Biochemist: What surface of the target does the binder cover?

Structural biologist: The target is a bacterial DUF2283 domain-containing protein. The binder, a nanobody, covers a face made mostly of strands, where nonpolar and aromatic side chains lie among acidic ones. Every structure and outcome here is computed, and none is measured.

Biochemist: These are the sequences, numbered consecutively along each chain, without an antibody numbering scheme.

Target: MRLLYDEHGDVLDVFFTEHESEVAKAGYELRKGIVLYLTAKMLPAQLTLVNYHRLTQLPAIHFDELAAHSGQIRKKLLRVVSTPPLSAILRIDPKTNYGHIMSPALLDVCVA

Starting nanobody: DVQLVESGGGLVQPGGSLRLSCAASESRFYAFFMAWYRQGPGEQRELVAVINRYGEANYADSVKGRFTISRDNAKNMVYLLMSNLRPEDTAVYYCNRPNYKPWGQGTQVTVSS

Predicted complex (target, then binder):
Amino acid sequence: MRLLYDEHGDVLDVFFTEHESEVAKAGYELRKGIVLYLTAKMLPAQLTLVNYHRLTQLPAIHFDELAAHSGQIRKKLLRVVSTPPLSAILRIDPKTNYGHIMSPALLDVCVA
Amino acid sequence: DVQLVESGGGLVQPGGSLRLSCAASESRFYAFFMAWYRQGPGEQRELVAVINRYGEANYADSVKGRFTISRDNAKNMVYLLMSNLRPEDTAVYYCNRPNYKPWGQGTQVTVSS
Repeated sequence: MRLLYDEHGDVLDVFFTEHESEVAKAGYELRKGIVLYLTAKMLPAQLTLVNYHRLTQLPAIHFDELAAHSGQIRKKLLRVVSTPPLSAILRIDPKTNYGHIMSPALLDVCVA
Repeated sequence: DVQLVESGGGLVQPGGSLRLSCAASESRFYAFFMAWYRQGPGEQRELVAVINRYGEANYADSVKGRFTISRDNAKNMVYLLMSNLRPEDTAVYYCNRPNYKPWGQGTQVTVSS
């Protein structure tokens, strides 16, 4: 995966190396400021974290927009966030929809 | 709340060009992908082009090589330059964040001789 950090806006973008050349179909906001962009095949294309430093300082994050999804969309989103590569970045409890952003140490090179 | 105002549509001959504009009121505009969609008569709304916050763009196959999406983050503007227009490009064009709810009114593009 490739990381780009915009220090001025405090925005971290994570690009997944398995990206296809096809047009990204949808962006799913998992909560305000955390957006998962998927291909037409529901594969991860990009994750965007707005207010990245503030998000990493929270002891728990409520993924309330993810919690509001149901049915097949929710099942697909949960599968994406709970498997690699997303599971290396986000840890979300599917029962409570609370979680956190994984260790900043893996990302510190891009955000320092 | 986000407000989206599309403009620049009109009547144009086949082979002609138009430039669409989108003004967004979102204070975090610089942080999001923006996209152009279109909806023809009796059609579902379809994705035409998408641009990330760094200006990297992707296009539907039907418009590749003819349309160019761009953005100006300082002005909160998104543009769609449409060239070599065809009758099949006739639609109402909308801008929005991908999978985001409130839609603007759109701008009508009609390609007819």

What does the first trial, p.Phe32Gly, do?

Structural biologist: Phe32, in the binder's CDR1 loop, rests against target Val35. The variant ranks lower than the starting sequence, our working design. It has no reliable placement on the target, so its contacts are unknown. Glycine removes a nonpolar surface and loosens the backbone, and either could matter.

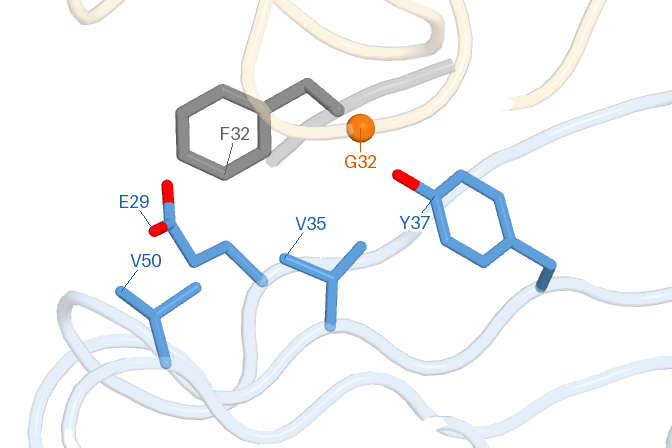
Binder p.Phe32Gly is overlaid on the earlier pose near target Val35 and Tyr37, with the old side chain gray, the new residue orange and target residues blue. The close-ups each come from a single predicted structure, whose polar contacts are dashed; a bond that most other predictions lack is treated as absent in the text.

Biochemist: What about p.Tyr30Phe?

Structural biologist: Tyr30, also in CDR1, lies against target Gly9 and Val11 and hydrogen-bonds to the Gly9 backbone. The substitution is expected to reduce affinity. Again the pose is uncertain, but phenylalanine lacks only the hydroxyl, suggesting that this polar group helps in the starting design.

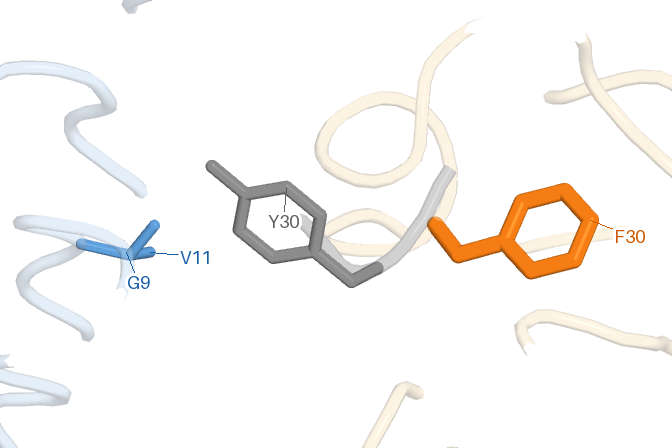
Binder p.Tyr30Phe is shown with target Gly9 and Val11.

Biochemist: And p.Phe32Leu?

Structural biologist: This replaces the ring touching target Val35 with a branched, still nonpolar side chain. It is predicted to bind worse, with no dependable pose. Hydrophobicity alone seems insufficient here; the ring's size or flatness may count.

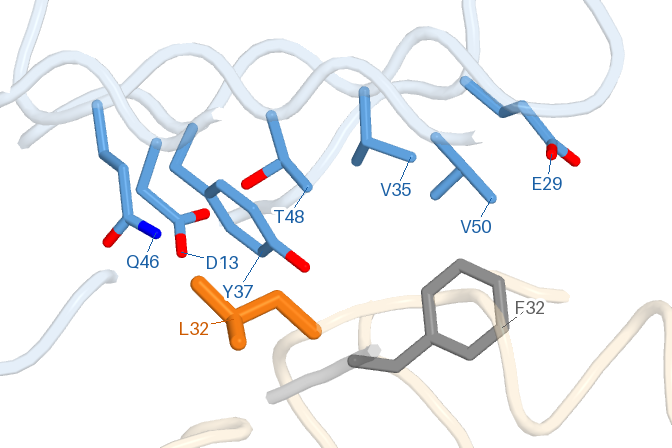
Binder p.Phe32Leu is shown with target residues including Val35, Tyr37 and Thr48.

Biochemist: How does p.Phe33Asp with p.Asn52Gly fare?

Structural biologist: Phe33 in CDR1 contacts target Tyr37 and Gln46, and its backbone hydrogen-bonds to Tyr37. Asn52 in CDR2 has no lasting contact. The pair ranks lower and finds no convincing placement. A small carboxylate may be a poor partner for the tyrosine, though the glycine could also unsettle CDR2.

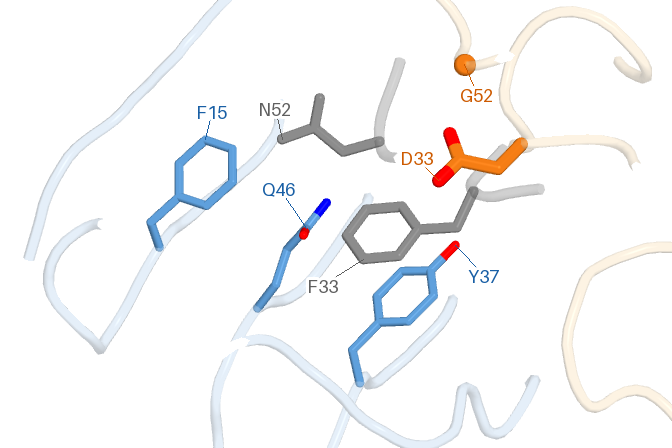
Binder p.Phe33Asp and p.Asn52Gly are shown with target Phe15, Tyr37 and Gln46.

Biochemist: What happens with p.Phe32Ala and p.Asn99Met?

Structural biologist: Phe32 covers target Val35, while Asn99 in CDR3 hydrogen-bonds to the backbone of target Gly27 and leans on Tyr28. Together the substitutions are expected to reduce affinity, and the pose is unresolved. That fits the other replacements of Phe32, but methionine also gives up a polar amide, so the cause is ambiguous.

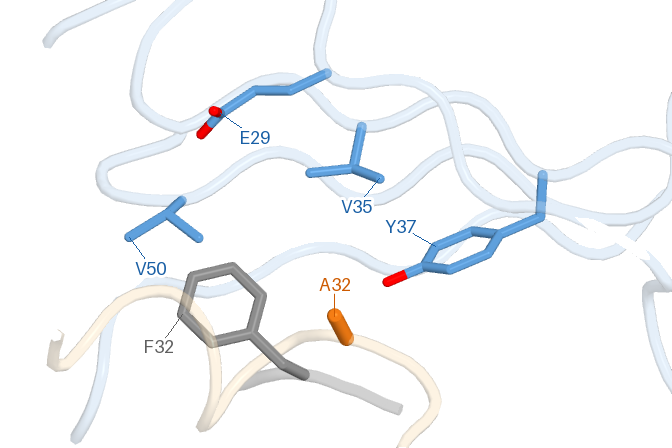
Binder p.Phe32Ala is shown with target Glu29, Val35, Tyr37 and Val50.

Biochemist: And p.Ala31Met with p.Phe33Arg?

Structural biologist: Ala31 in CDR1 only grazes target Val11, Thr48 and Val50, and Phe33 sits on target Tyr37 and Gln46. This variant is predicted to bind worse. Without a trustworthy pose, I can only suggest crowding at position 31 or an unwelcome charge at 33.

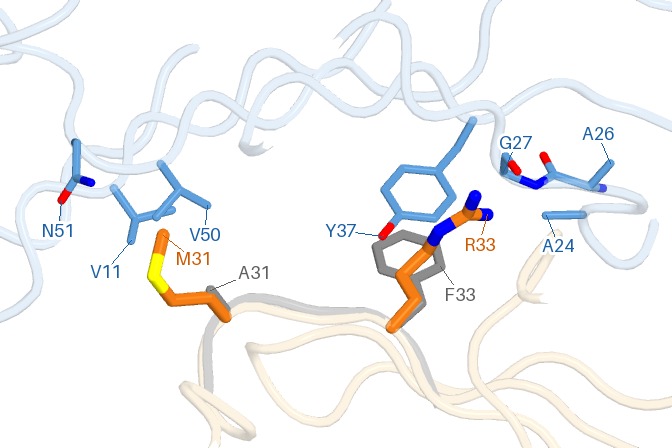
Binder p.Ala31Met and p.Phe33Arg are overlaid on the earlier pose near target Val11, Tyr37 and Val50.

Biochemist: What about p.Ala31Val with p.Tyr59Val?

Structural biologist: Ala31 has those light contacts, and Tyr59 in CDR2 has no consistent partner on the target. The combination ranks lower, and its placement is unclear. Valine's branching may fit poorly at 31, or losing the tyrosine may disturb the nanobody itself.

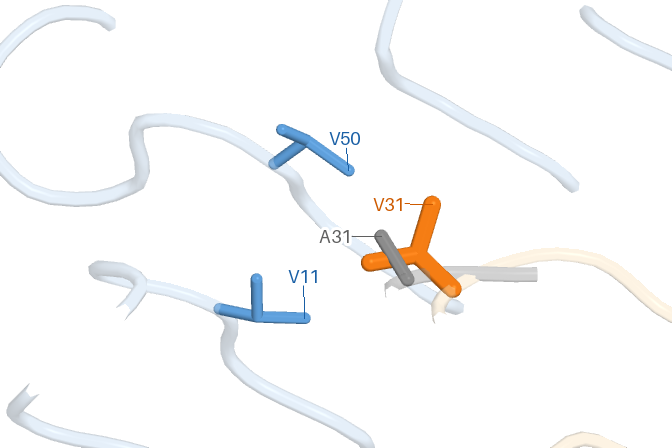
Binder p.Ala31Val is shown with target Val11 and Val50.

Biochemist: And p.Ala31Asp alone?

Structural biologist: It replaces the methyl group near target Val11 and Val50. Affinity is expected to fall, again without a credible pose. A charge is probably costly beside two valines, and since all three replacements are larger than alanine, space may also be limited.

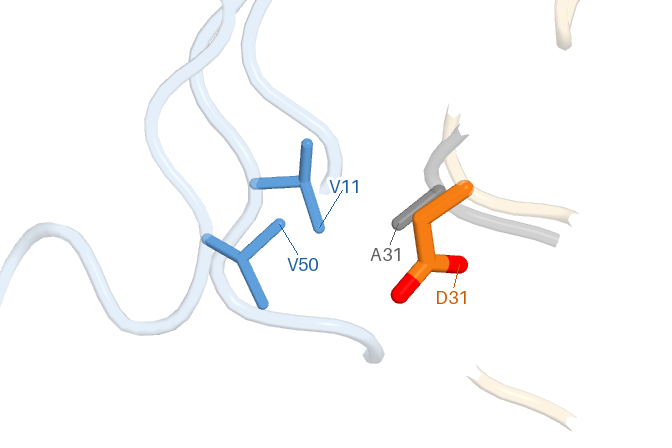
Binder p.Ala31Asp is shown with target Val11 and Val50.

Biochemist: What does p.Arg53Lys do?

Structural biologist: Arg53 in CDR2 forms salt bridges with target Asp6 and Asp13 and touches Val11. The variant ranks far higher and becomes the working design. Lysine keeps only the Asp13 bridge. Binder Tyr30 leaves target Gly9 and hydrogen-bonds to Asp6, while binder Phe33 gains contact with target Val23, and framework Leu47 with target Lys25. Perhaps the slimmer cation lets the whole interface settle differently, which would outweigh the lost bridge.

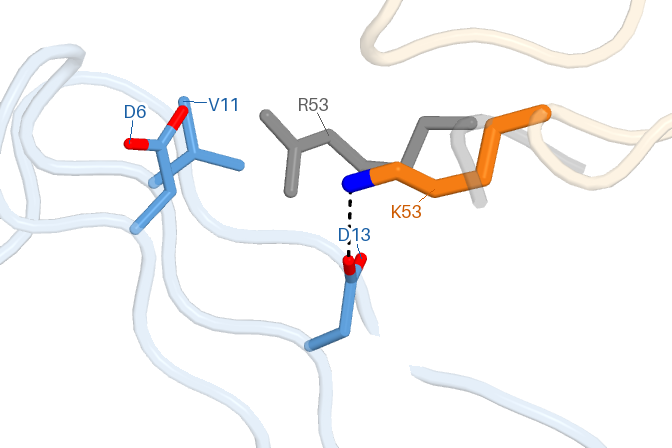
Binder p.Arg53Lys is shown with target Asp6, Val11 and Asp13.

Biochemist: How about p.Phe33Met with p.Pro98Leu?

Structural biologist: Phe33 now contacts target Val23, Ala24, Tyr37 and Gln46, whereas Pro98 in CDR3 just brushes target Lys25 and Gly27. The pair is predicted to bind better, and both carry forward. Met33 keeps Ala24, Tyr37 and the backbone hydrogen bond. Leu98 lies against target Ala24, Lys25, Ala26 and Tyr37, and makes a backbone-to-backbone hydrogen bond with Gly27. Unlike proline, leucine has a backbone NH to offer a strand, a plausible source of the gain, though neither substitution is tested alone. Some contacts disappear, including the bond from binder Tyr30 to target Asp6.

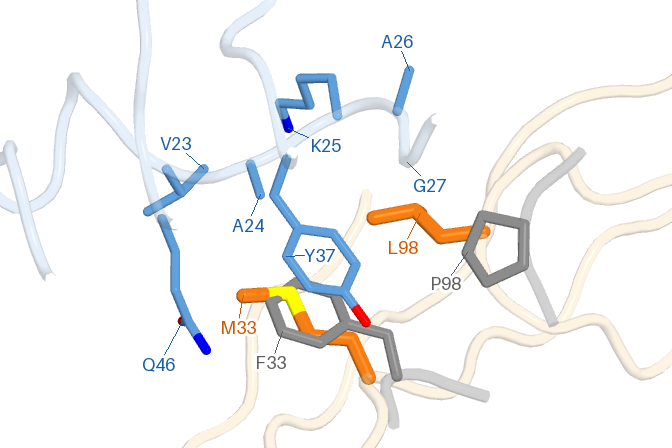
Binder p.Phe33Met and p.Pro98Leu are shown with target Val23 through Gly27, Tyr37 and Gln46.

Biochemist: What about p.Lys53Arg with p.Glu56Lys?

Structural biologist: Lys53 pairs with target Asp13, and Glu56 in CDR2 has no stable contact. This ranks lower than the working design. Arg53 regains target Asp6 and Val11, and Lys56 forms a salt bridge with target Glu20, so extra ion pairs do not ensure improvement. The earlier single substitution makes arginine the likelier cause.

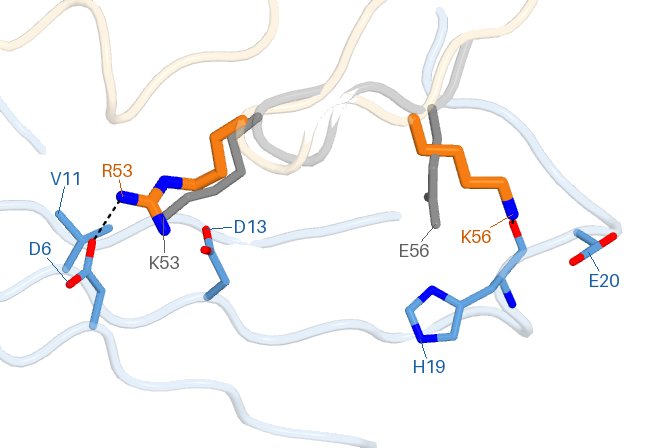
Binder p.Lys53Arg and p.Glu56Lys are shown with target Asp6, Asp13 and Glu20.

Biochemist: And p.Ala57Thr with p.Asn58Asp?

Structural biologist: Both lie in CDR2, where Ala57 makes no regular contact and Asn58 touches target Val23. The pair is expected to reduce affinity. Thr57 stays unengaged, while Asp58 keeps Val23 and adds a salt bridge to target Lys25. The contacts alone do not explain the decline.

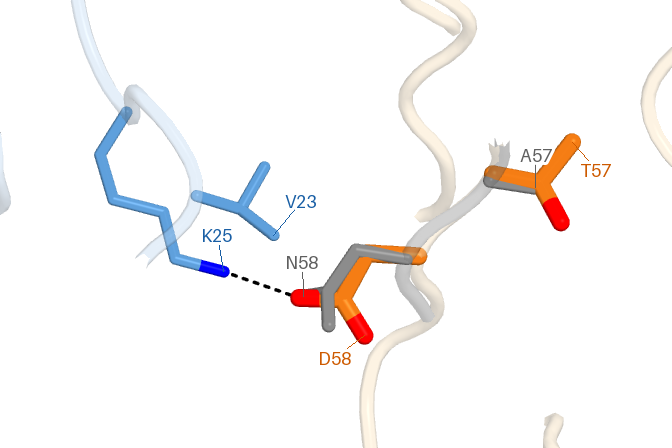
Binder p.Ala57Thr and p.Asn58Asp are shown with target Val23 and Lys25.

Biochemist: What comes of p.Arg28Phe with p.Asn58Met?

Structural biologist: Arg28 in CDR1 now hydrogen-bonds to target Asn51 and the Gly9 backbone, and rests on Val50. Asn58 touches target Val23. The prediction is worse binding. Phe28 lies against target Lys32, Gly33 and Val50 but makes neither hydrogen bond, and Met58 keeps Val23. Added packing may not repay the lost polar links to the target's loops, though methionine could contribute.

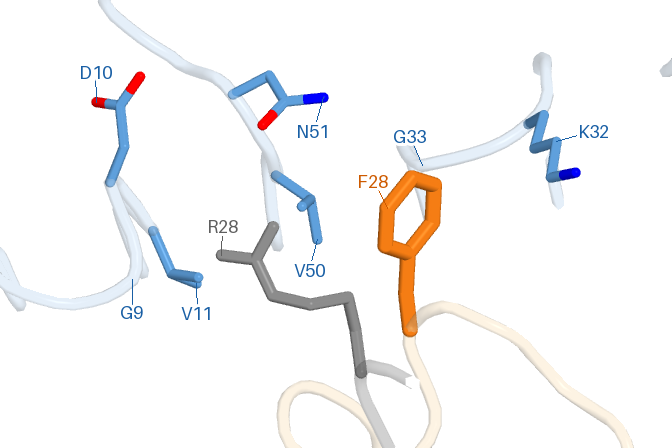
Binder p.Arg28Phe is shown with target residues including Gly9, Lys32, Val50 and Asn51.

Biochemist: And p.Asn58Asp by itself?

Structural biologist: It puts a charge on the residue beside target Val23. The variant ranks lower. Asp58 again bridges to target Lys25, this time losing Val23. So aspartate is unfavorable even without the threonine, perhaps because a surface salt bridge does not repay the cost of stripping water from the charges.

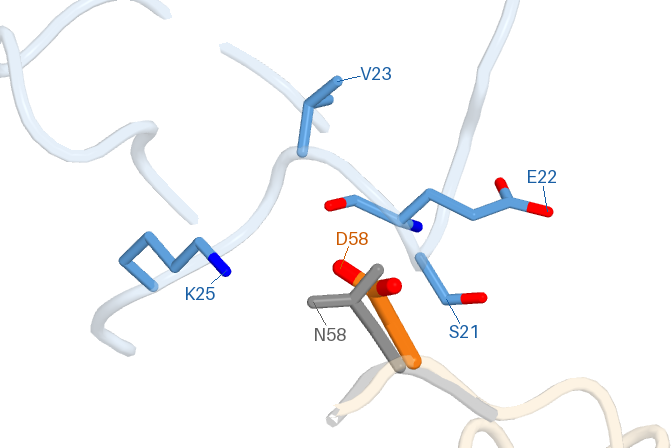
Binder p.Asn58Asp is shown with target Ser21, Glu22, Val23 and Lys25.

Biochemist: What about p.Arg28Leu with p.Met33Arg?

Structural biologist: Arg28 links to target Gly9, Val50 and Asn51, and Met33 sits against target Ala24 and Tyr37. This design is predicted to bind far worse. Leu28 retains only Val50. Arg33 keeps methionine's contacts and adds a hydrogen bond to target Gln46, but binder Leu98 loses target Ala24. Both the missing hydrogen bonds at 28 and a charge in the nonpolar cluster at 33 may hurt.

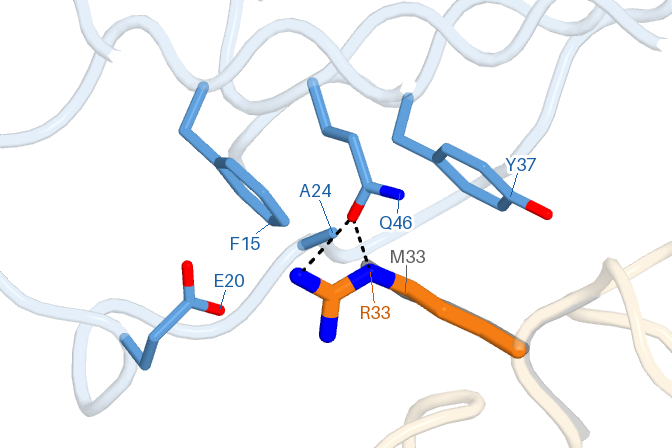
Binder p.Met33Arg is shown with target residues including Ala24, Tyr37 and Gln46.

Biochemist: How does p.Ala31Ile with p.Tyr54Leu fare?

Structural biologist: Ala31 touches target Val11, and Tyr54 in CDR2 meets target Phe15. Reduced affinity is expected. Ile31 reaches target Val50 as well as Val11, but binder Arg28 and Phe32 both lose Val50, and Leu54 has no persistent contact. Isoleucine may displace its neighbors, and losing the aromatic pairing could add to the cost.

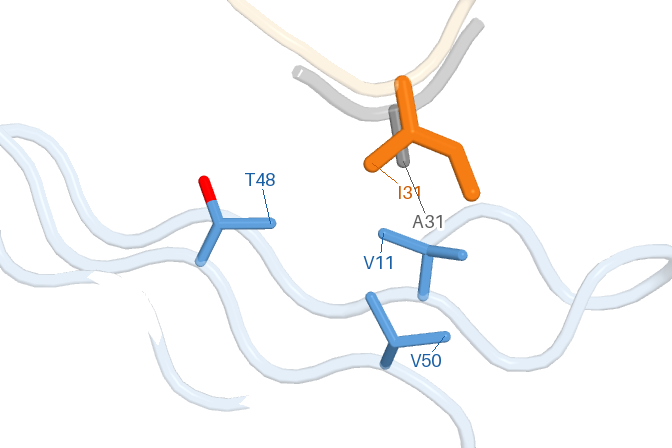
Binder p.Ala31Ile is shown with target Val11, Thr48 and Val50.

Biochemist: And p.Tyr30Arg with p.Asn99Gln?

Structural biologist: By now Tyr30 only skims target Asp6, Gly9 and Val11, and Asn99 is similarly loose against target Gly27 and Tyr28. The pair ranks lower. Arg30 finds no steady partner, and Gln99 keeps the same faint contacts. Such small differences explain little, though the tyrosine might help shape CDR1.

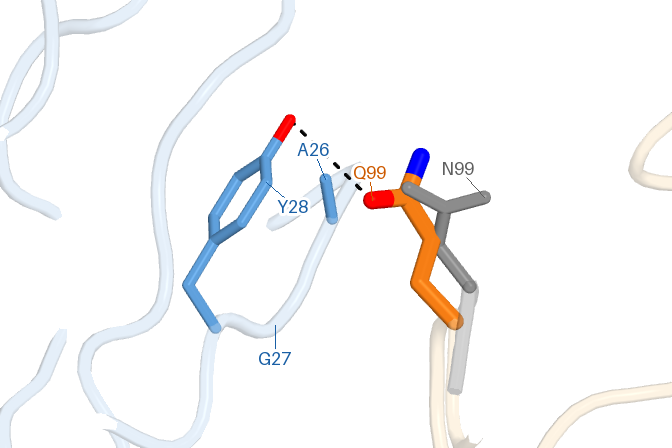
Binder p.Asn99Gln is shown with target Ala26, Gly27 and Tyr28.

Biochemist: What does p.Glu56Lys with p.Tyr100Ile do?

Structural biologist: Glu56 has no lasting contact, and Tyr100 in CDR3 lies against target Glu29. The pair is expected to enhance affinity and becomes the working design. Ile100 settles against target Gly27 and Val35, and binder Phe32 gains target Thr48. Lys56 has no steady partner. Isoleucine plausibly extends the nonpolar packing around Val35, but lysine might help through long-range attraction to the target's acidic residues, and the two cannot be separated.

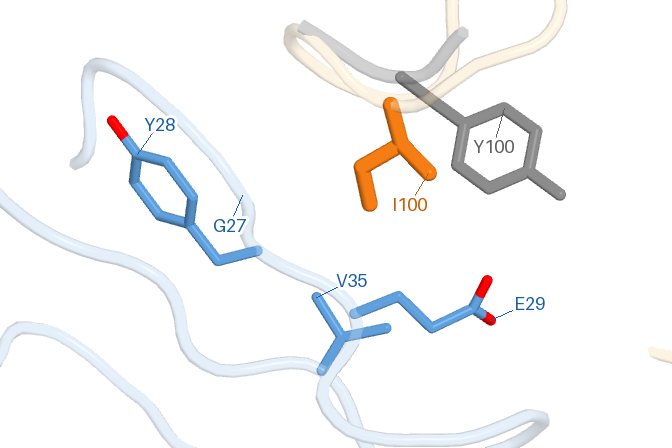
Binder p.Tyr100Ile is shown with target Gly27, Tyr28, Glu29 and Val35.

Biochemist: Which design is best overall?

Structural biologist: That one, carrying p.Phe33Met, p.Arg53Lys, p.Glu56Lys, p.Pro98Leu and p.Tyr100Ile. It ranks far higher than the start, and its interface is predicted with confidence.

Final nanobody: DVQLVESGGGLVQPGGSLRLSCAASESRFYAFMMAWYRQGPGEQRELVAVINKYGKANYADSVKGRFTISRDNAKNMVYLLMSNLRPEDTAVYYCNRLNIKPWGQGTQVTVSS

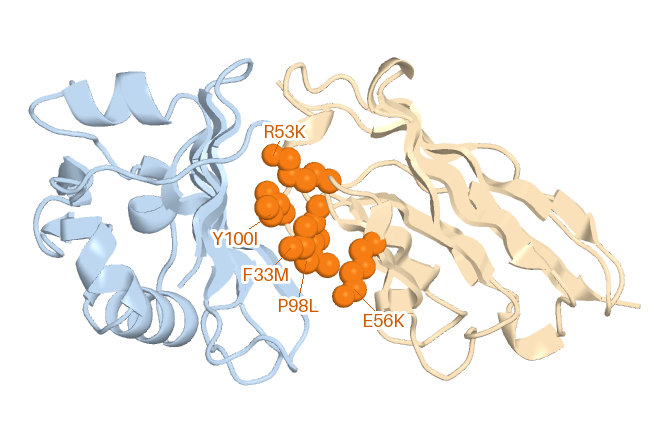
The final complex shows the target in pale blue and the binder in pale orange, with side chains that differ from the start as orange spheres.

Biochemist: So what does this target want from a binder?

Structural biologist: The predictions favor nonpolar packing across its strands, with polar anchors around it. Binder Phe32 covers target Val35, Thr48 and Val50, beside a small Ala31 on target Val11. Binder Met33 and Leu98 share target Ala24 and Tyr37, each adding a backbone hydrogen bond, and binder Ile100 meets target Gly27 and Val35.

Among the anchors, they favor lysine over arginine at binder position 53, facing target Asp13, the only improvement traced to a single substitution. Binder Arg28 bonds to target Gly9 and Asn51, and a neutral Asn58 sits by target Val23. Binder Arg97 pairs with target Glu29, though it is never varied.

They argue against shrinking binder Phe32, replacing Tyr30 or putting aspartate at 31 or 58. Less certainly, since the evidence comes from paired substitutions, they disfavor bulk at 31, charge at 33 and nonpolar residues at 28. An added salt bridge is not, by itself, a reason to expect tighter binding.